# Fitting an antibody to the helices of ribosomal protein uL29

A lone phenylalanine stands out from a helix of the target, its aromatic ring flanked by arginines, a glutamate and a leucine. The target is bacterial uL29, a protein of the large ribosomal subunit, and the binder is an antibody Fv made of a VH and a VL chain.

Target sequence: MTGKEVRALKDEEIGLELGKLREKLFKLRSQGVTQKVEDVSQHQKVKRDIARLMTERRSRELASQQG

Starting Fv: VH: EVQLVESGGGLVQPGGSLRLSCAASGFTFSSYYMNWVRQAPGKGLEWVGEIRNKADDYTTHYAESVKGRFTISRDDSKNSLYLQMNSLKTEDTAVYYCARLDFVGVPSSGSDDYMDPWGQGTTVTVSS VL: DIVMTQTPLSLSVTPGQPASISCKSSQSDEKEIILYFINWVLQKPGQSPQRLIYEVSRRFSGVPDRFSGSGSGTDFTLKISRVEAEDVGVYYCMQLLVPPTFGQGTKLEIK

The two are predicted to dock like this:
């Protein structure tokens, strides 16, 4: 998910995406097989997407304090 | 006012079963993830598990220490959360709290009562 | 699971003096995102836990400004600039990523 795609999400959609990403993280950790190349790549992608979504959410929170 | 009230605790023998309930009021219960957290006597807090909302298909997750023995469920029409505990062990002795998780919601929400309220807790004692 | 380690486990503080509590997470492979999920709660005697701080440093509404949080990477700190009698209780740090985990708790007492 790109920064442009994240900025296009509504506030509620950011929360839903974070929930889905957290669910992916649960599945990746619970399998106990995190050393496969594909699993490591997905884990890193999930972490990056979480970071982007949290950054955008923080940015919106700061902007809303102008009201 | 936002409230969570647990019930159903008691004394039970090892290998027994018990069902805890958590009644919610004062917020849109169906929108939130709900959690069970326990506290053994004189010990710290331990996460037991969570249940997600309808949008996330009511998915559940459990701590390894309870997986396969405990089942979390919810009834959104009754604003109620449940914990079914089977094959109880002495180490399950604790105060059990239900807690609302406002996980990653947008901070502009009208509810400031956090991912806690926490209920007052209900005591489960597993003893021969 | 991410282990949260608190130090000290117990504090005895003269009213009006500062207090500082450390919390360290065990997992370095999550250190770039863990900060978004660091919370602090207070359990006052005979009560359920209540929220103090989220996202490392953000106070919840109604939390006095003498409480402050800081940290980055795997190292986080809660500070009370001037301890008051109502601050007595057990402080827990926690992370809400996956699965949620708590520190051991730090008991704060007034001497």
């Amino acid at each position: 998910m790109t920064g442009k795609e994240v900025r296009a999400l509504k506030d509620e959609e950011i929360g839903l995406e974070l929930g889905k990403l957290r669910e992916k993280l649960f599945k990746l950790r619970s399998q106990g097989v995190t050393q496969k190349v594909e699993d490591v790549s997905q884990h890193q992608k999930v972490k990056r997407d979480i970071a982007r979504l949290m950054t955008e959410r923080r940015s919106r929170e700061l902007a809303s304090q102008q009201g | 006012e936002v409230q969570l009230v647990e019930s159903g605790g008691g004394l039970v023998q090892p290998g027994g079963s018990l069902r805890l309930s958590c009644a919610a009021s004062g917020f849109t219960f169906s929108s939130y993830y709900m959690n069970w957290v326990r506290q053994a006597p004189g010990k710290g807090l331990e996460w037991v598990g969570e249940i997600r909302n309808k949008a996330d298909d009511y998915t559940t997750h459990y701590a390894e220490s309870v997986k396969g023995r405990f089942t979390i469920s919810r009834d959104d029409s009754k604003n109620s959360l449940y914990l079914q505990m089977n094959s109880l062990k002495t180490e399950d002795t604790a105060v059990y709290y239900c807690a609302r998780l406002d996980f990653v919601g947008v901070p502009s929400s009208g509810s400031d009562d956090y991912m806690d309220p926490w209920g007052q807790g209900t005591t489960v004692t597993v003893s021969s | 699971d991410i282990v949260m380690t608190q130090t000290p486990l117990s504090l005895s503080v003269t009213p009006g003096q500062p207090a500082s509590i450390s919390c360290k997470s065990s997992q370095s492979d999550e250190k770039e995102i863990i900060l978004y999920f660091i919370n602090w709660v207070l359990q006052k005697p005979g009560q359920s836990p209540q929220r103090l701080i989220y996202e490392v440093s953000r106070r919840f509404s109604g939390v006095p400004d003498r409480f402050s949080g800081s940290g980055s990477g795997t190292d986080f700190t809660l500070k009370i600039s001037r301890v008051e009698a109502e601050d007595v209780g057990v402080y827990y740090c926690m992370q809400l990523l996956v699965p949620p985990t708590f520190g051991q708790g730090t008991k704060l007492e007034i001497k």

Numbering runs sequentially along each chain and follows no antibody scheme. Every structure and outcome here is a computational prediction, assessed at the interface rather than measured.

At the start, that phenylalanine, target Phe26, lies against VH Trp47, Glu50 and His61 and VL Val98 and Pro99. Nearby, target Arg22 forms a salt bridge with VH Glu50. CDR-L1 covers another helical stretch, from target Lys47 to Thr55. Each round makes one mutation in the baseline, the best design so far.

## Round 1: VL Y36D

VL Tyr36, in CDR-L1, rests on target Met54 and hydrogen-bonds to Thr55. Y36D is predicted to be roughly binding-neutral, so the baseline stays.

The aspartate only grazes Met54, and neighbouring CDR-L1 contacts drop away, while VL Glu55 gains a salt bridge to target Arg57. These changes may offset each other.

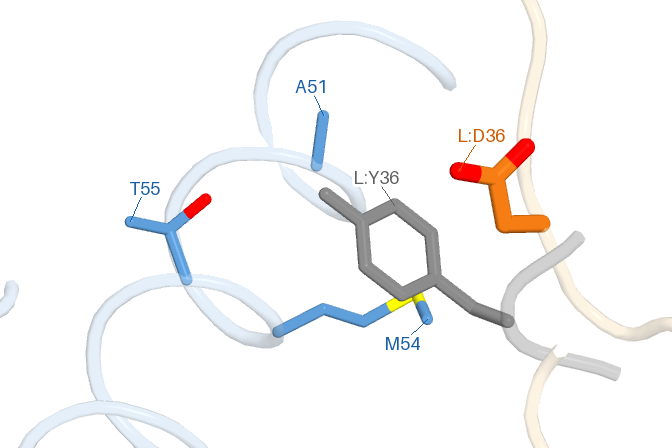
VL Y36D near target Ala51, Met54 and Thr55, with the old side chain gray, the new one orange and target residues blue. Dashes in these pictures mark polar contacts in a single prediction; some don't hold up in repeat predictions, and the text doesn't count them.

## Round 2: VL V98L

VL Val98, in CDR-L3, sits against target Arg22, Leu25 and Phe26. If V98L is introduced, the predicted verdict for binding is improvement, and this becomes the baseline.

Leucine keeps Arg22 and Phe26, and its backbone hydrogen-bonds to target Arg29. Some packing is lost elsewhere, but VH Tyr33 and Ala55 now reach target Gly19 and Leu16, respectively. The longer hydrophobic side chain may seat both chains more favourably along this helix.

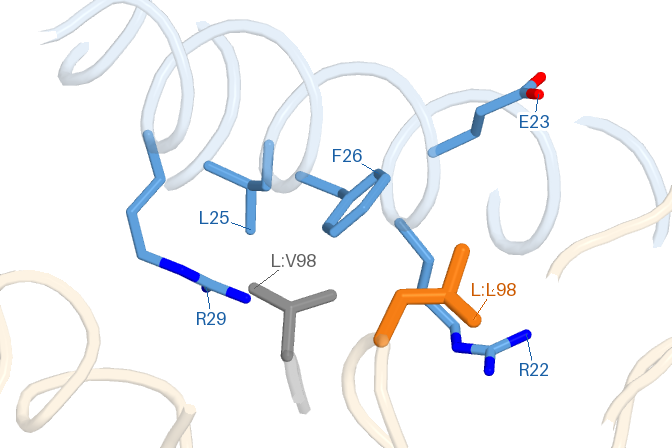
VL V98L among target Arg22, Glu23, Leu25, Phe26 and Arg29.

## Round 3: VH G110L

VH Gly110, in CDR-H3, just brushes target Ser64. Carrying G110L, the binder is expected to attach less firmly, and glycine stays.

The leucine finds no lasting partner on the target. Glycine allows backbone shapes that other residues resist, so the cost may lie in the loop's conformation.

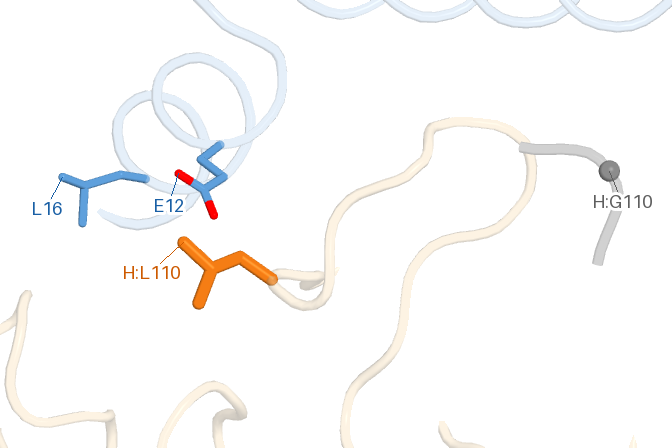
VH G110L, with the old binder laid onto the new pose and target Glu12 and Leu16 drawn.

## Round 4: VL L98P

VL Leu98 contacts target Arg22 and Phe26 and makes its backbone bond to Arg29. L98P is a predicted loss for binding, so leucine is kept.

Proline preserves those contacts and adds Leu25, but the VH contacts with target Gly19 and Leu16 disappear. The Arg29 bond alone therefore seems insufficient to explain leucine's advantage, which may depend on how VH settles.

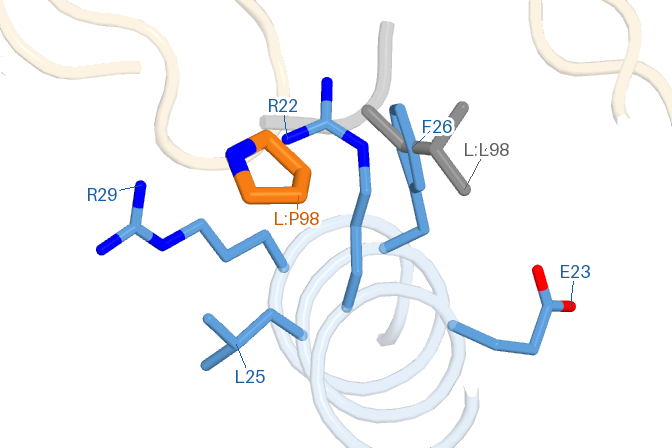
VL L98P among target Arg22, Glu23, Leu25, Phe26 and Arg29.

## Round 5: VL Y36V

In the current baseline, VL Tyr36 lies across target Ala51 and Met54. With Y36V, the computed verdict for binding is severe impairment, and the mutation is dropped.

The variant cannot be placed reliably on the target, so there are no contacts to interpret. Aspartate is tolerated here in the starting design, which suggests that valine's branched shape or the changed baseline matters beyond the loss of the ring.

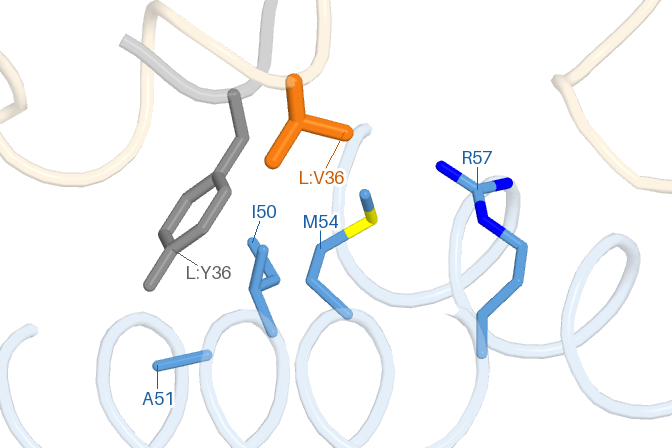
VL Y36V with target Ile50, Ala51, Met54 and Arg57.

## Round 6: VH V106I

VH Val106, in CDR-H3, leans on target Glu12. Carrying V106I, the binder is predicted to attach about as firmly as before, and the baseline holds.

Isoleucine touches the adjacent Asp11 instead. Trading one acidic neighbour for another probably offers little hydrophobic surface for the extra carbon to cover.

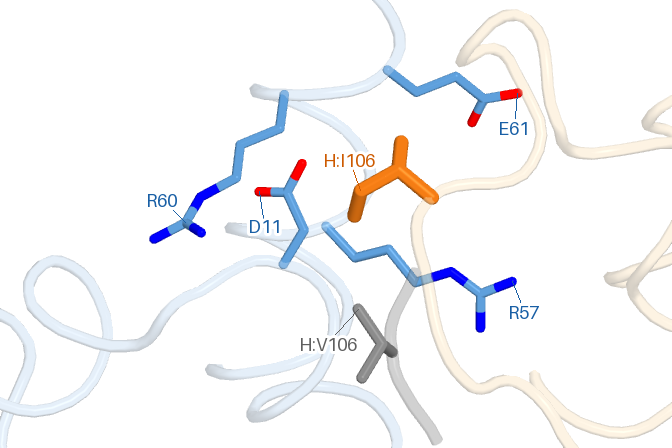
VH V106I, with the old binder laid onto the new pose and target Asp11, Arg57, Arg60 and Glu61 drawn.

## Round 7: VL E55D

VL Glu55, in CDR-L2, makes only glancing contact with target Met54. E55D is essentially binding-neutral in the model and is not adopted.

The shorter acid has no consistent target contact, while VH Ser108 gains a hydrogen bond to target Glu61, backbone to backbone. In this baseline, shortening the side chain apparently sacrifices little.

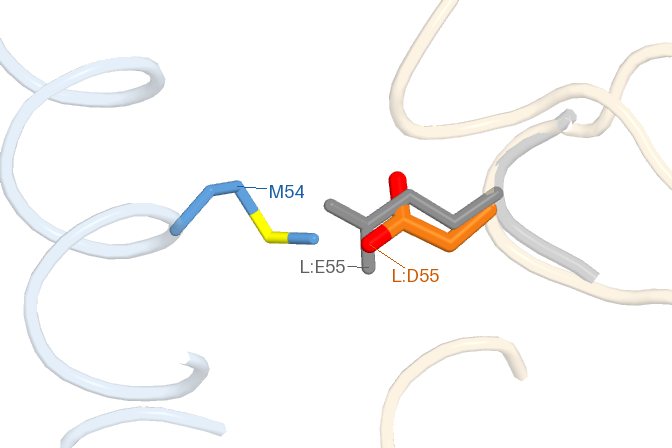
VL E55D with target Met54.

## Round 8: VH D102E

VH Asp102, in CDR-H3, forms a salt bridge with target Arg22. If D102E is introduced, the expected verdict for binding is no real change, leaving the baseline in place.

Glutamate keeps the charge but no longer engages the target steadily. The salt bridge thus seems to contribute little, perhaps because VH Glu50 also offers Arg22 a negative partner.

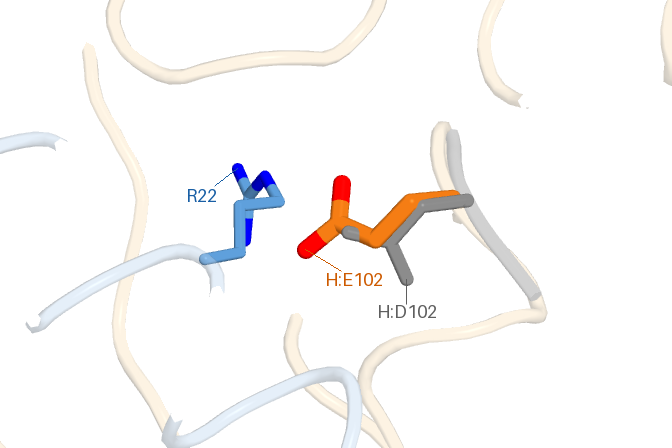
VH D102E with target Arg22.

## Round 9: VL Y36N

An amide now replaces the VL Tyr36 ring that covers target Ala51 and Met54. With Y36N, the binder is predicted to hold less firmly, so tyrosine remains.

Asparagine reaches Met54 but loses Ala51. A broad ring plausibly covers this nonpolar patch better in the present baseline, though the contacts do not explain why aspartate, asparagine and valine fare so differently.

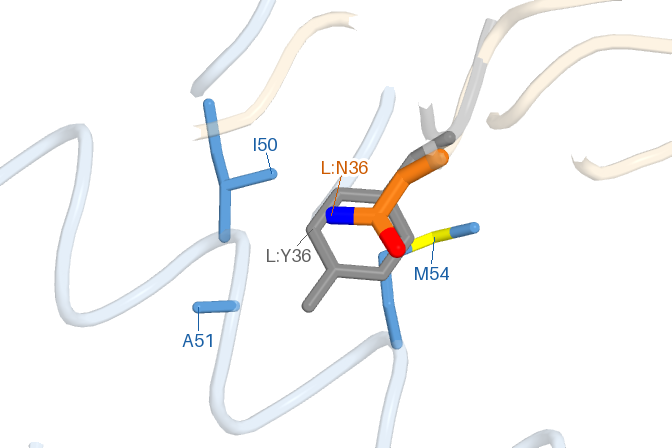
VL Y36N near target Ile50, Ala51 and Met54.

## Round 10: VL I33Q

VL Ile33, in CDR-L1, nestles against target Lys47 and Ile50. I33Q is a large predicted loss for binding and is set aside.

No trustworthy arrangement of the complex emerges. Judging from the baseline, isoleucine suits the greasy surface formed by Ile50 and the hydrocarbon stem of Lys47, which a flexible, polar glutamine may match poorly.

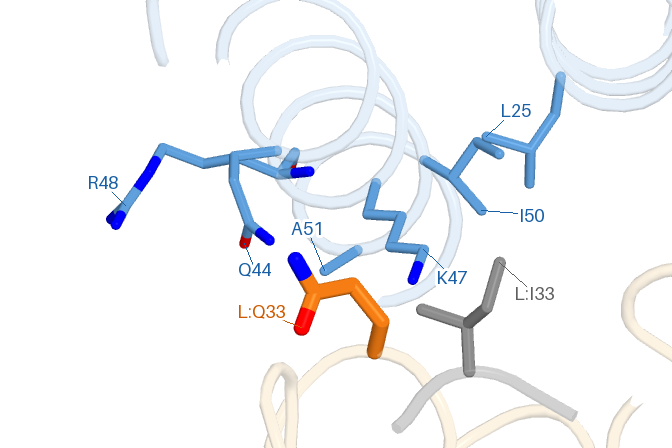
VL I33Q with target Leu25, Gln44, Lys47, Arg48, Ile50 and Ala51.

## Round 11: VH A55Y

VH Ala55, in CDR-H2, touches target Leu16. On introducing A55Y, the modelled verdict for binding is impairment, and alanine is retained.

Despite its size, tyrosine scarcely meets Leu16. VH Val104 takes up contact with that leucine and VH Asp113 pairs with target Arg57, without making up the difference. The ring is probably too bulky to sit where the methyl group fits.

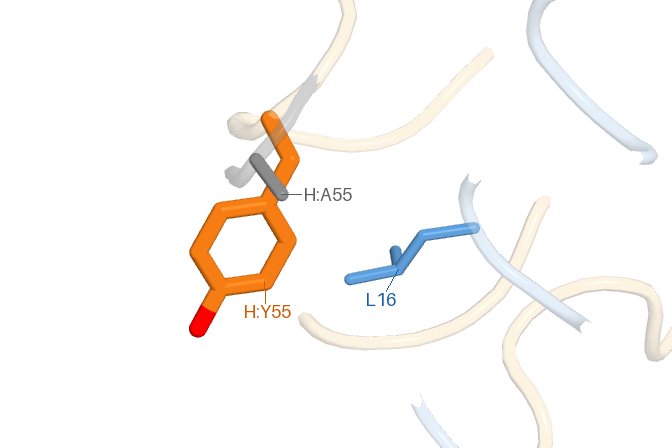
VH A55Y near target Leu16.

## Round 12: VH D102F

VH Asp102, the salt-bridge partner of target Arg22, now becomes an uncharged aromatic residue. Carrying D102F, the binder is expected to attach more firmly. The mutation joins VL V98L in the baseline.

The ring lies against target Leu18, Gly19 and Arg22. Glycine has no side chain, so it likely leaves a shallow hollow on the helix that phenylalanine can fill. Elsewhere, VH Val106 reaches target Arg60, VL Glu55 pairs with target Arg57, and VH Arg52 no longer sits close to the like-charged Arg22. Together with D102E, this suggests that packing is worth more here than charge pairing.

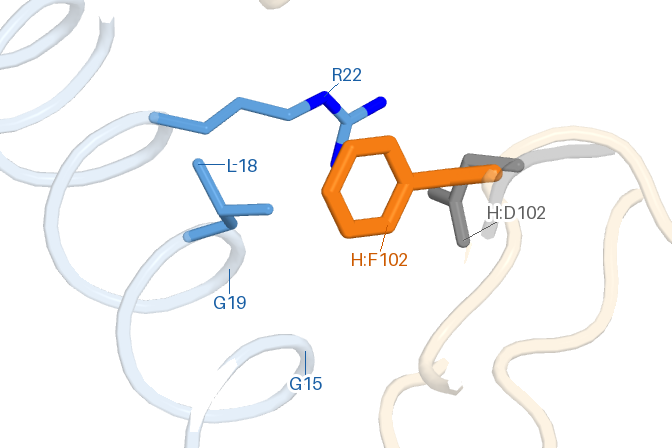
VH D102F among target Gly15, Leu18, Gly19 and Arg22.

## Round 13: VL I33D

VL Ile33 still rests on target Lys47 and Ile50. I33D is computed to be a major loss for binding, so isoleucine stays.

Aspartate touches target Leu25 and Lys47 but loses Ile50 and forms no salt bridge with the lysine. VL Glu30 also loses its contact with Leu25. As with glutamine, the likely problem is a polar group on a surface better served by hydrocarbon, even with a positive charge close by.

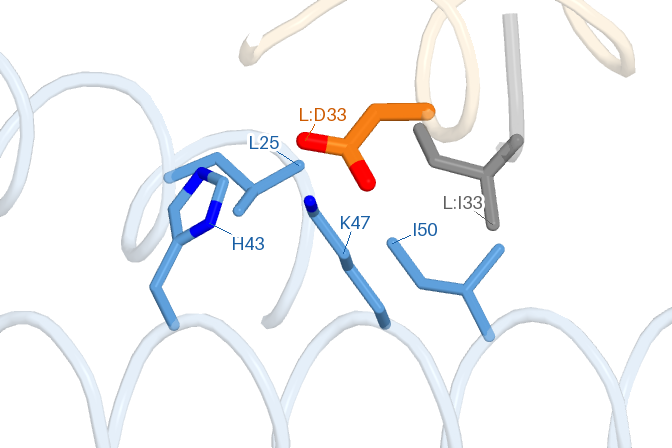
VL I33D with target Leu25, His43, Lys47 and Ile50.

## Round 14: VL R58L

VL Arg58, in CDR-L2, forms a salt bridge with target Glu61 and lies against the target's own Arg58 despite their shared charge. If R58L is introduced, the predicted verdict for binding is marked impairment, and the baseline is unchanged.

The binder shifts, placing the leucine against target Arg29. VH Ala55 loses target Leu16, and CDR-H3 loses contacts with target Arg57. The arginine may help fix the binder's orientation through Glu61, a benefit that would outweigh the nearby repulsion.

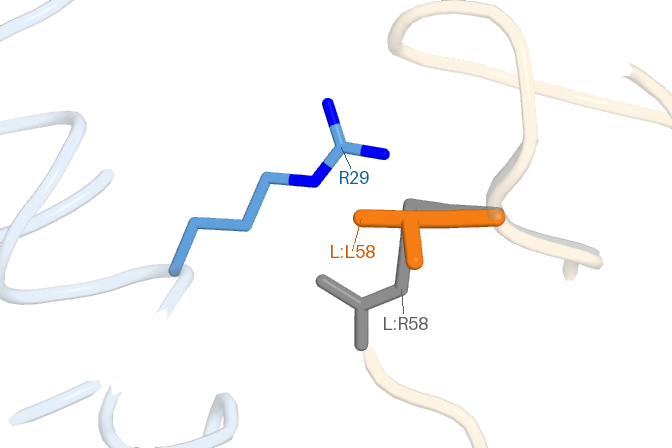
VL R58L, with the old binder laid onto the new pose and target Arg29 drawn.

## Round 15: VL D29F

VL Asp29, in CDR-L1, hydrogen-bonds through its backbone to target Lys47. Carrying D29F, the binder is predicted to attach far less firmly, and aspartate is kept.

The variant's position on the target is too uncertain for contacts to explain the result. A backbone bond depends on loop shape, and exchanging a small acid for a large ring could disturb that shape.

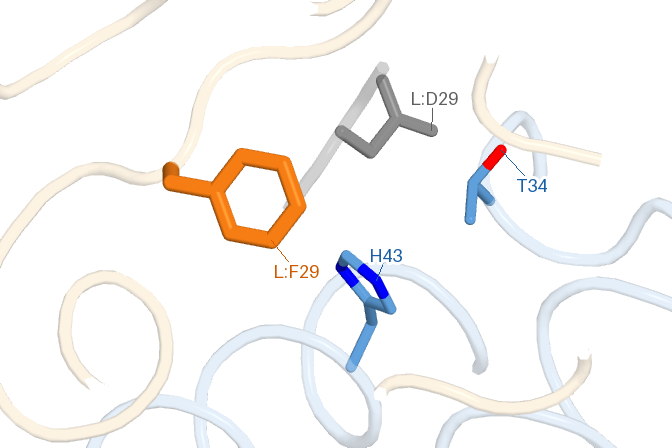
VL D29F, with the variant laid onto the earlier design's pose and target Thr34 and His43 drawn.

## Round 16: VH Y33D

VH Tyr33, in CDR-H1, covers target Gly19. Y33D is a modelled loss for binding and is not carried forward.

Aspartate makes no stable contact, and the binder moves. VH Arg52 loses its packing and salt bridge with target Glu23, and VH His61 leaves target Phe26. The ring over Gly19 may help hold these neighbours in register with the helix.

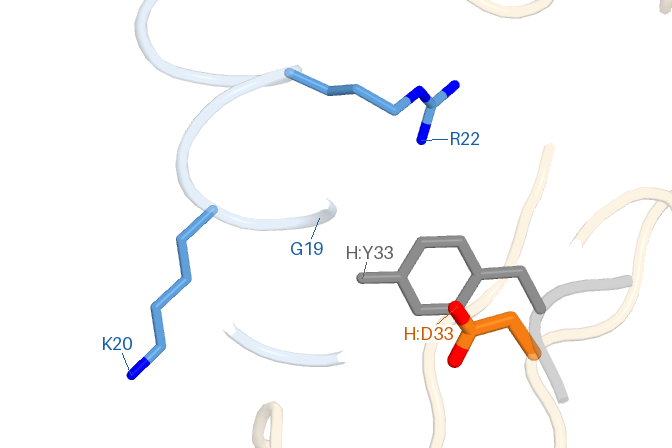
VH Y33D with target Gly19, Lys20 and Arg22.

## Round 17: VH V106I

With VH Phe102 in the baseline, VH Val106 touches target Asp11, Arg57 and Arg60. When V106I is introduced in this setting, the computed verdict for binding is little change, and valine stays.

Isoleucine contacts target Arg57 and Glu61, while VH Arg52 moves back near target Arg22. Similar results in both backgrounds suggest that this charged surface accommodates either branched side chain.

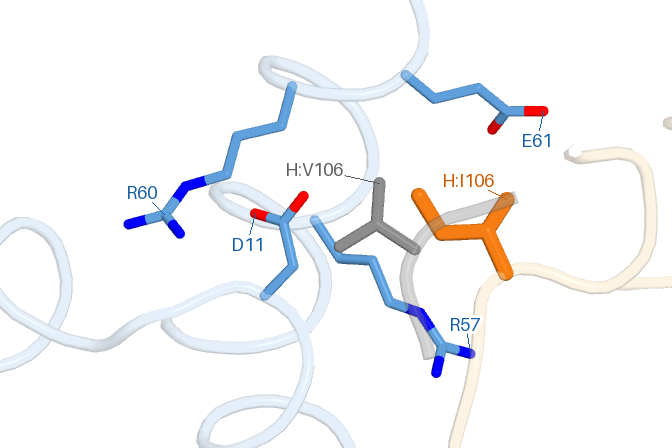
VH V106I with target Asp11, Arg57, Arg60 and Glu61.

## Round 18: VH T59S

VH Thr59, in CDR-H2, is only just in contact with target Glu23. T59S is predicted to be about neutral for binding, so the baseline stands.

Serine gains a hydrogen bond to Glu23, but VH Val106 loses target Arg60 and VH Arg52 approaches the like-charged target Arg22. These effects may cancel, and a hydrogen bond that competes with water is often worth little.

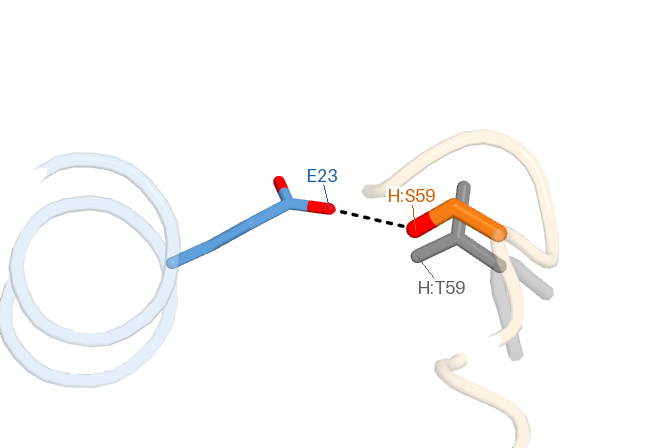
VH T59S near target Glu23.

## What this target wants from a binder

The best design carries VL V98L and VH D102F. It is predicted to bind far better than the starting Fv, with moderate confidence in the modelled interface.

Final Fv: VH: EVQLVESGGGLVQPGGSLRLSCAASGFTFSSYYMNWVRQAPGKGLEWVGEIRNKADDYTTHYAESVKGRFTISRDDSKNSLYLQMNSLKTEDTAVYYCARLFFVGVPSSGSDDYMDPWGQGTTVTVSS VL: DIVMTQTPLSLSVTPGQPASISCKSSQSDEKEIILYFINWVLQKPGQSPQRLIYEVSRRFSGVPDRFSGSGSGTDFTLKISRVEAEDVGVYYCMQLLLPPTFGQGTKLEIK

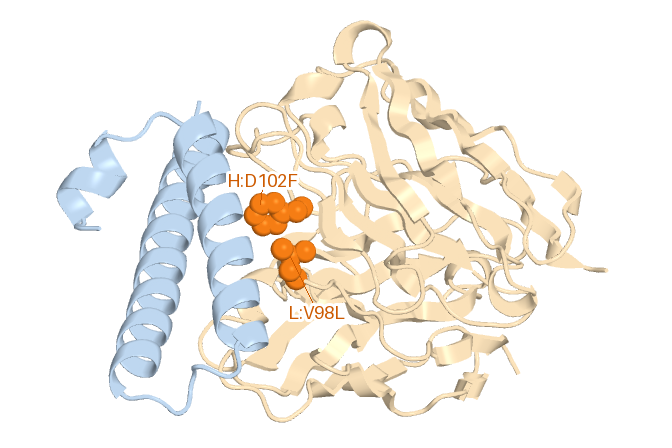
The whole final complex, with the target pale blue, the binder pale orange and the side chains changed by VL V98L and VH D102F as orange spheres.

Along the target helix from Leu16 to Arg29, the predictions favour well-fitted hydrophobic side chains: phenylalanine at VH 102 and tyrosine at VH 33 around Gly19, leucine at VL 98 against Arg22 and Phe26, and a small alanine at VH 55 beside Leu16. VH Glu50 and Arg52 supply complementary charges for target Arg22 and Glu23, though neither is tested by mutation.

From target Lys47 to Glu61, they favour keeping the hydrophobic VL Ile33 on Ile50, the aromatic VL Tyr36 over Ala51 and Met54, the positive VL Arg58 opposite Glu61, and the small VL Asp29 where the loop backbone meets Lys47. The case for Tyr36 is less absolute, since aspartate is tolerated there in the starting design.

The predictions argue against polar replacements at VL 33, an acid at VH 33, bulky residues at VH 55, VH 110 or VL 29, proline at VL 98, valine or asparagine at VL 36, and leucine at VL 58. Conservative swaps at VH 59, 102 and 106 and at VL 55 make little difference. Overall, they favour improving nonpolar fit along the helices while preserving the polar contacts that appear to orient the binder.